# Side chains at the interface of a minibinder and UPF0102 protein CO149_00475

A tryptophan at the very end of the target's sequence marked this site, with another just before it in the same loop. The target was UPF0102 protein CO149_00475 from Nitrospirota, possibly a single domain of it, and the binder was a 94-residue minibinder that met it with two helices. All structures and binding outcomes here were computed, not measured.

Target sequence: MTTPSQQFGRSAEELAEEWLRKKGYRILERNLRVGRGELDLIAQHHDTLVFIEVKGRRTNQFGGAPYAIDARKKRQIIKLASSYLAQHGLSNQFCRFDVILIAGTTQGSPKLTHLEQAFEVSSSDWQW

Starting binder: NKEIDKLFKKLKKLLKKFLKKIKKKIKKLKKHHHHDDDDEEEIEQFRREFQKLALKAEVLRQKSEAGELSPEQMIRKLQSAIDKVKDQIDKIDQ

Backbone model:
């Protein structure tokens, strides 16, 4: 038996959003275009603005490689997040970068893993 | 503007110094099998401050490239950010 309405027609982003709301996050932006890039989800959680990258996989196959965000994607997300902060006057806000992994989005019960603070800005991320 | 470039270089240098000090504190905590809750909270606060200040530096760089602020406004904001990073370095050294 498939899970109720969750399996059919729902994207990884929709599943992530529901998970976050249940955990007390307030969703501020979804699939936000920032210049030539896109931020998957932006949410407020307590005093922290959280930028969330969502990765979905169609199956729950064992043996998949562990998730690791590559350095180029990390720098892109940091640049896009900074643009968002600039546009909204939020440069004094505490921020965090999360990843949500969802496996089996087209199968029975999708498995969700929320990696809080999946990465941080480091000295190698400044391009100036 | 050469003064603005100099301030960005100074800010970057101080942020690298702050991050290095944070990493050193984390490494010292991991060497002990028993942790002090106050030490863990203090380190977490420094990590949060670093992330905030690092992103503020990136915001200021983007505003500089876009020409959004006068040179005087940029200098003032860069000096304020530099002072805040110096304050954090002083705190973590205590």
């Amino acid at each position: 038996m498939t899970t109720p309405s969750q399996q059919f027609g729902r994207s990884a982003e929709e599943l992530a959003e529901e998970w976050l709301r249940k955990k007390g996050y307030r969703i501020l932006e979804r699939n936000l275009r920032v210049g030539r890039g896109e931020l998957d989800l932006i949410a407020q959680h307590h005093d922290t603005l959280v930028f969330i990258e969502v990765k979905g996989r169609r199956t729950n196959q064992f043996g998949g490689a562990p998730y690791a965000i590559d350095a180029r994607k990390k720098r892109q997300i940091i640049k896009l997040a900074s643009s968002y902060l600039a546009q909204h006057g939020l440069s004094n806000q505490f921020c965090r970068f999360d990843v949500i992994l969802i496996a089996g989005t087209t199968q029975g019960s999708p498995k969700l893993t929320h990696l809080e603070q999946a990465f941080e800005v480091s000295s190698s991320d400044w391009q100036w | 503007n050469k003064e603005i470039d100099k301030l960005f270089k100074k800010l970057k240098k101080l942020l690298k110094k702050f991050l290095k000090k944070i990493k050193k504190k984390i490494k010292k905590l991991k060497k002990h099998h028993h942790h002090d809750d106050d030490d863990e909270e203090e380190i977490e606060q420094f990590r949060r401050e670093f992330q905030k200040l690092a992103l503020k530096a990136e915001v200021l760089r983007q505003k500089s490239e876009a020409g959004e602020l006068s040179p005087e406004q940029m200098i003032r904001k860069l000096q304020s950010a530099i002072d805040k990073v110096k304050d954090q370095i002083d705190k973590i050294d205590q």

Each mutant was built on the template, the best design so far, and compared with it. Substitutions were carried forward only when the mutant became the new template.

## The Asp47 edge and the tryptophan tail

The first mutant had glutamate in place of binder Arg48, which had formed a salt bridge with target Asp47, hydrogen-bonded to Thr48 and lain against Phe94. With this substitution applied, predicted binding went down sharply. No reliable pose emerged. Reversing the charge probably turned attraction to Asp47 into repulsion.

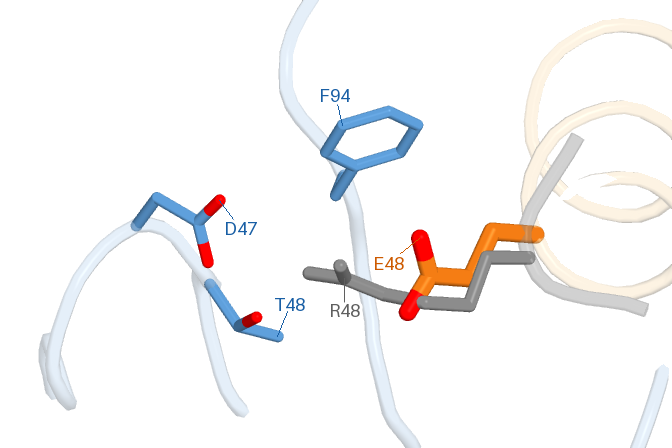
Glutamate in place of Arg48 near target Asp47, Thr48 and Phe94, with the old side chain gray, the new one orange and the target's residues blue. Throughout, dashed lines are the polar contacts of just the one model drawn; the description keeps to bonds found in a majority of the models.

Next came aspartate in place of Lys12 and serine in place of Lys52. Lys12 had rested on target Trp126 and Trp128, hydrogen-bonding to the latter's backbone, while Lys52 had lain along target Asn92, Gln93 and Phe94. When the pair was modeled, the complex was strongly destabilized. Its arrangement was uncertain. Short residues presumably could not cover the same surfaces, though neither substitution could be blamed alone.

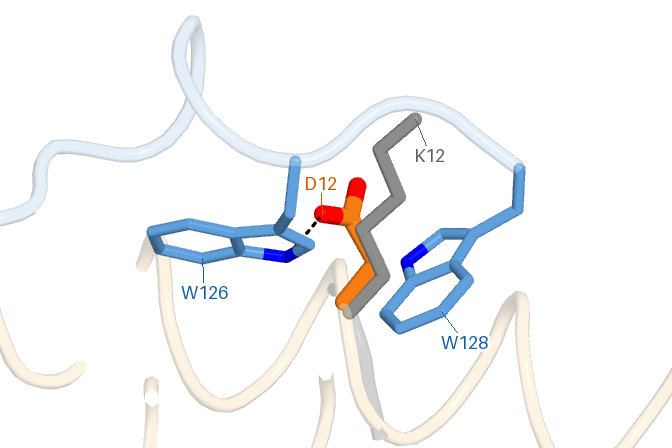
Aspartate in place of Lys12, beside target Trp126 and Trp128.

Arginine in place of Ala57 was combined with glutamate in place of Val59. The alanine had touched target Trp128, and the valine target Ser82, Ala86 and Ser91. For this mutant, the model expected binding to fall steeply. Glu59 made hydrogen bonds to the two serines, but Arg57 only grazed Trp126, and binder Phe8 and Glu58 lost contacts with Trp128. The bulky arginine may have displaced the tail, although the glutamate could have contributed.

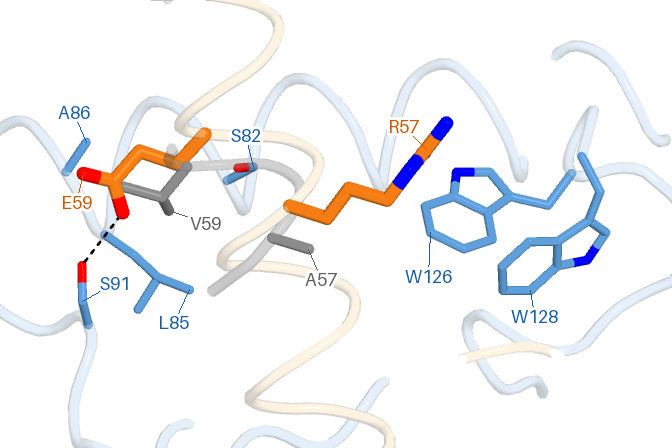
Glutamate in place of Val59 and arginine in place of Ala57, with target Ser82, Ala86, Ser91, Trp126 and Trp128.

## The hydrophobic patch around Val121

Methionine in place of Phe8 came with lysine in place of Leu55. Phe8 had leaned on target Trp128, and Leu55 had nestled among target Leu85, Cys95, Phe97 and Val121. Their predicted effect was to reduce binding greatly. The model found no dependable pose. Burying a charge in that nonpolar patch was the likelier cause, but it was not isolated.

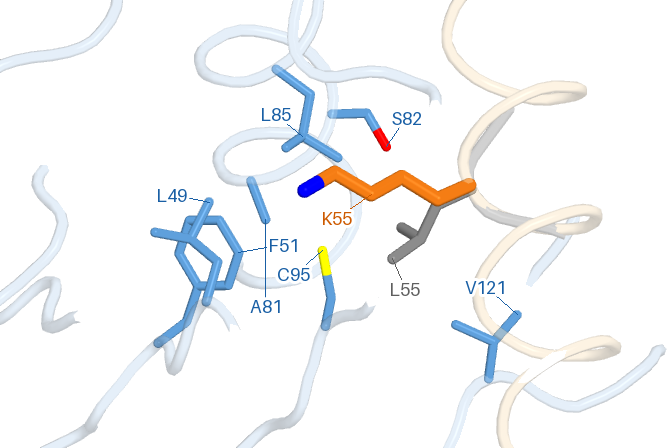
Lysine in place of Leu55, overlaid on the earlier design's pose near target Leu85, Cys95 and Val121.

Isoleucine in place of Phe8, the Trp128 contact, was paired with alanine in place of Gln51. The glutamine had packed against target Glu120 and Val121 and hydrogen-bonded to the Val121 backbone. With both applied, predicted binding dropped a long way. Ile8 still met Trp128, whereas Ala51 merely brushed target Cys95. The missing backbone bond was a plausible cause, though contacts around Trp128 also shifted.

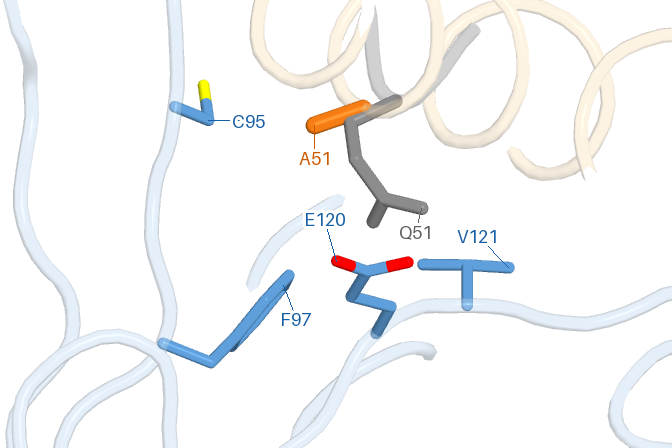
Alanine in place of Gln51, with target Cys95, Phe97, Glu120 and Val121.

Histidine in place of Gln51 changed the same partner of the Val121 backbone, this time alone. When it was modeled, the complex was destabilized. His51 lay against target Gln117 and Glu120 without the hydrogen bond, and binder Leu55 lost touch with Val121. Glutamine's flexible amide seemed to reach a backbone group that neither the ring nor alanine could.

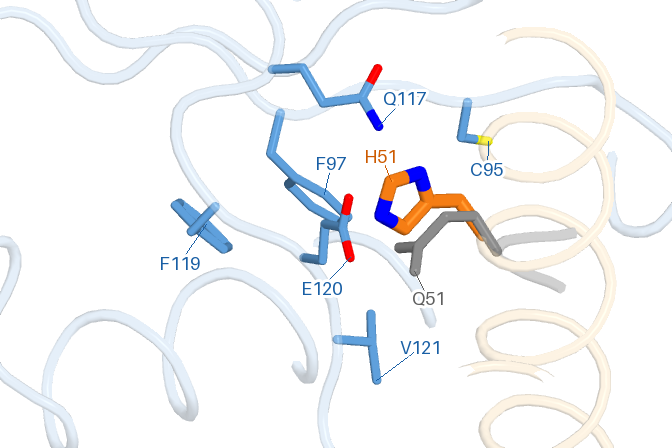
Histidine in place of Gln51, near target Gln117, Glu120 and Val121.

## Along the binder's second helix

Phenylalanine in place of Arg48 put a neutral ring where the arginine had engaged target Asp47, Thr48 and Phe94. The model expected binding to fall markedly. Phe48 kept only the Phe94 contact. Together with the glutamate result, this suggested that the position needed arginine's charge and hydrogen bonding, beyond simple bulk.

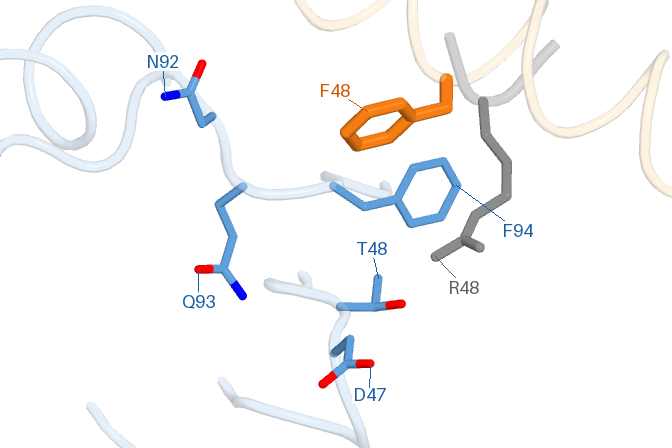
Phenylalanine in place of Arg48, with target Asp47, Thr48 and Phe94.

Arginine in place of Ala54 enlarged a residue tucked against target Val121 and Trp126. In the prediction, this reduced binding severely. Arg54 touched the same residues, while binder Leu55 lost its Val121 contact. So small a change explained little, but a long, charged side chain may have crowded this nonpolar spot.

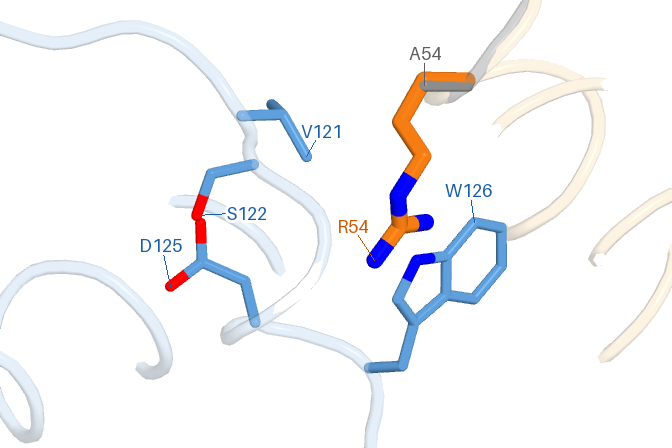
Arginine in place of Ala54, beside target Val121 and Trp126.

Serine in place of Val59 shrank the residue facing target Ser82, Ala86 and Ser91. With it applied, predicted binding stayed about flat, and the template was kept. Ser59 touched only Ser82, and binder Gln62 lost some of its contacts with target Ser82 and Ser83. Valine's wider packing apparently contributed little.

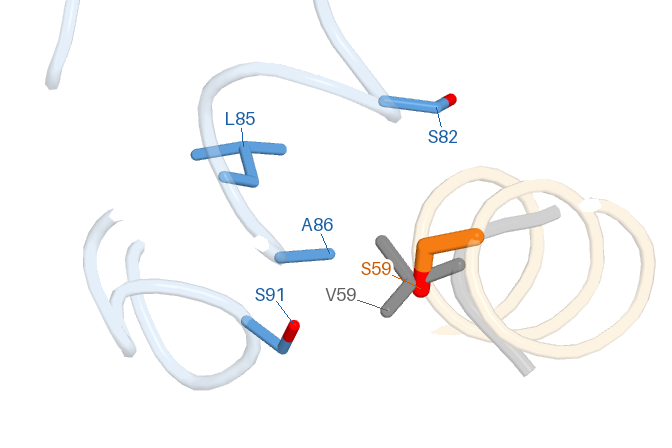
Serine in place of Val59, facing target Ser82, Ala86 and Ser91.

Glutamine in place of Arg47, which had formed a salt bridge with target Glu120, accompanied lysine in place of Leu55 in the hydrophobic patch. When these were modeled, the complex was heavily destabilized. No trustworthy pose was obtained. Both Lys55 mutants had now behaved this way, pointing to the buried charge and leaving the salt bridge's worth unresolved.

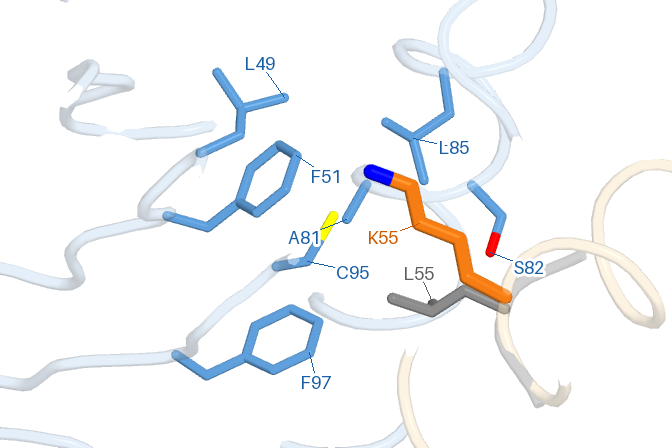
Lysine in place of Leu55, superimposed on the earlier design's pose near target Leu85, Cys95 and Phe97.

Isoleucine in place of Phe50 was joined by valine in place of Lys52. Phe50 had packed against target Trp126, and Lys52 along target Asn92 to Phe94. For this pair, the model expected binding to fall. Ile50 made no lasting contact, Val52 missed Gln93, and binder Arg61 came near the like charge of target Lys79. Lost reach at either substituted position could have been responsible.

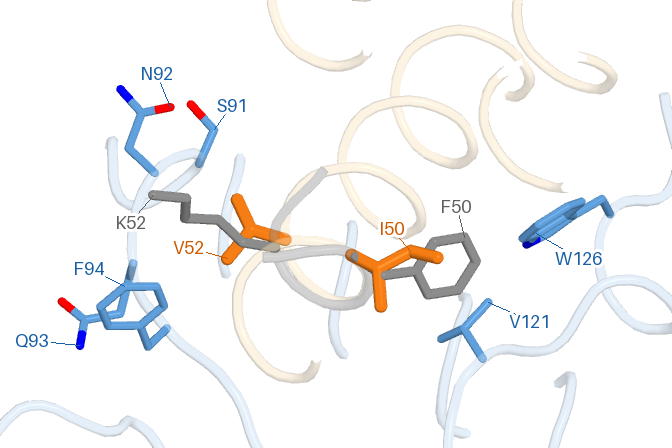
Valine in place of Lys52 and isoleucine in place of Phe50, with target Asn92, Gln93, Phe94 and Trp126.

## Between the Ser82 helix and the tail

Tyrosine in place of Phe50 added a hydroxyl to the ring beside target Trp126. Its predicted effect was to improve binding, and this mutant became the template. Tyr50 packed against target Val121 and hydrogen-bonded to its backbone, while binder Gln51 gained a contact with Phe97 and Glu58 one with Trp126. The ring probably supplied the reach that isoleucine lacked, and the hydroxyl an extra anchor.

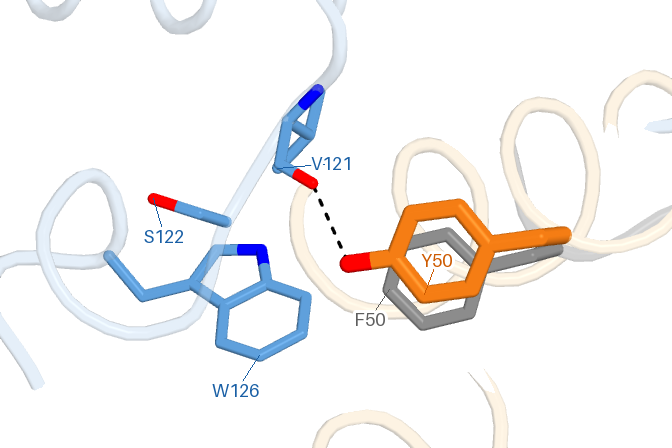
Tyrosine in place of Phe50, with target Val121, Ser122 and Trp126.

Aspartate in place of Glu58 shortened a side chain that had touched target Ser82 and Trp126 and hydrogen-bonded to Trp128. With this applied, predicted binding went down sharply. Asp58 kept the hydrogen bond but lost the packing, and binder Gln62 lost its bond to the target's Ser83 backbone. The charge was unchanged, so length appeared to matter.

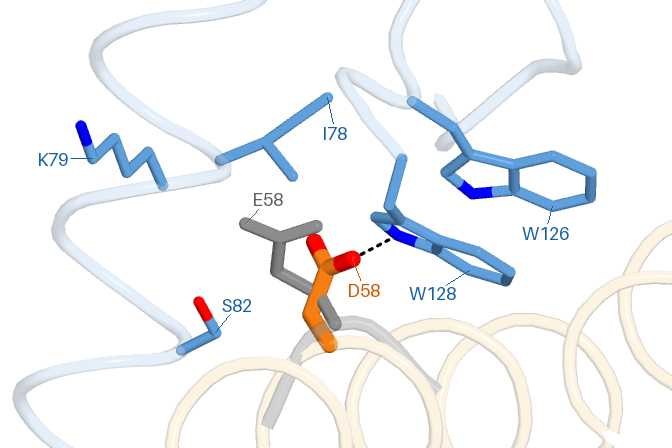
Aspartate in place of Glu58, near target Ser82, Trp126 and Trp128.

Methionine in place of Glu58, between target Ser82 and the tryptophans, came with leucine in place of Gln62. That glutamine had touched target Ser82 and Ser83 and hydrogen-bonded to Ser83 and the Lys79 backbone. When both were modeled, the complex was stabilized, and they joined Tyr50 in the template. Met58 packed against target Asp125, Trp126 and Trp128, and Leu62 against the two serines. Binder Phe8 and Lys12 gained backbone hydrogen bonds with the tail. Nonpolar packing seemed to outweigh the polar bonds given up, though neither substitution was tested alone.

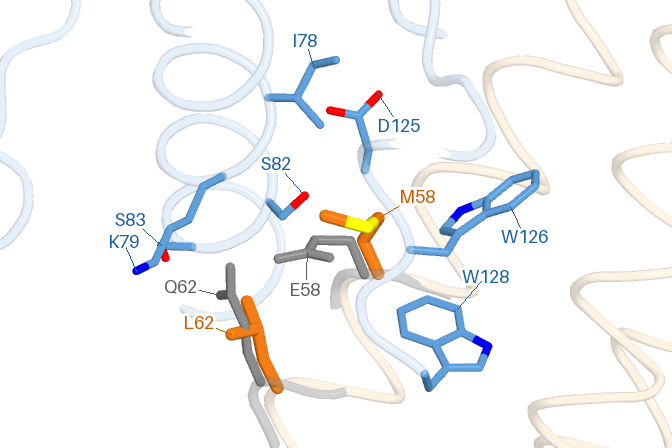
Methionine in place of Glu58 and leucine in place of Gln62, with target Ser82, Ser83, Asp125, Trp126 and Trp128.

## Around Ala86 and Phe94

Asparagine in place of Arg48, the partner of target Asp47, Thr48 and Phe94, was combined with leucine in place of Val59, which faced target Ser82, Ala86 and Ser91. The model expected binding to fall steeply. Asn48 retained only Phe94, Leu59 only Ala86, and binder Leu62 lost both serines. Losing the arginine fitted the earlier results, although the larger leucine may have added to the cost.

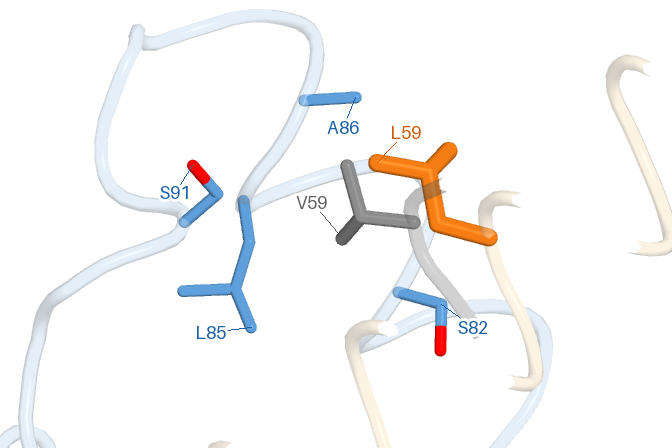
Leucine in place of Val59, with target Ser82, Ala86 and Ser91.

Arginine in place of Lys52 exchanged one long, positive residue for another along target Asn92, Gln93 and Phe94. This did essentially nothing to predicted binding, and the template was kept. Arg52 covered the same residues, while binder Met58 gained target Ile78 and Leu62 lost Ser83. Either side chain apparently could span this loop.

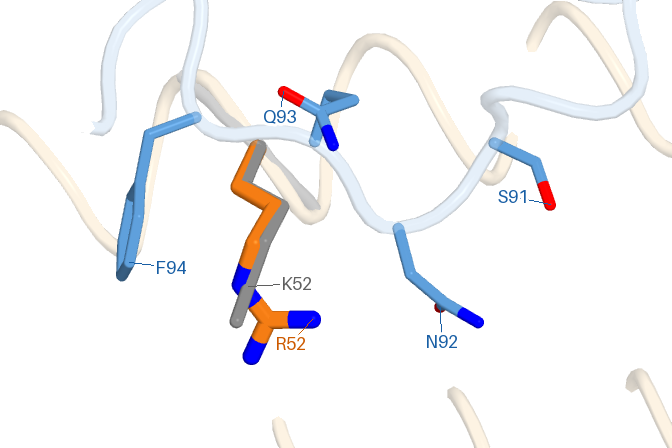
Arginine in place of Lys52, along target Asn92, Gln93 and Phe94.

## The assembled interface

The best design carried tyrosine in place of Phe50, methionine in place of Glu58 and leucine in place of Gln62. It was predicted to bind far better than the starting binder, with a confidently modeled interface.

Final binder: NKEIDKLFKKLKKLLKKFLKKIKKKIKKLKKHHHHDDDDEEEIEQFRREYQKLALKAMVLRLKSEAGELSPEQMIRKLQSAIDKVKDQIDKIDQ

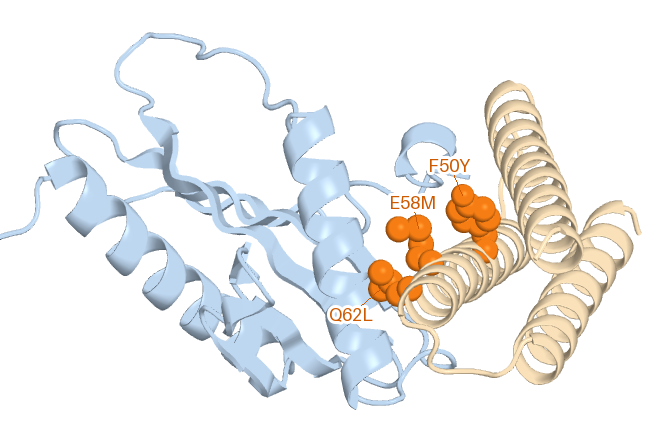
The final complex, with the target pale blue, the binder pale orange and the side chains that differ from the start as orange spheres.

The predictions favored arginine at binder position 48 to engage target Asp47 and Thr48, and glutamine at 51 and tyrosine at 50 to hydrogen-bond to the target's Val121 backbone. They favored a small residue at 54 and, judging from paired substitutions, leucine at 55 in the hydrophobic patch. Methionine at 58, against the target's tryptophans, and leucine at 62, against its serines, were favored as a pair. Binder Phe8, Lys12 and Ala57 also met the tail, but their individual worth was not established.

Position 52 accepted lysine or arginine, and 59 valine or serine. The predictions argued against removing Arg48 or Gln51, placing a long, charged side chain at 54 or 55, or shortening position 58 to aspartate.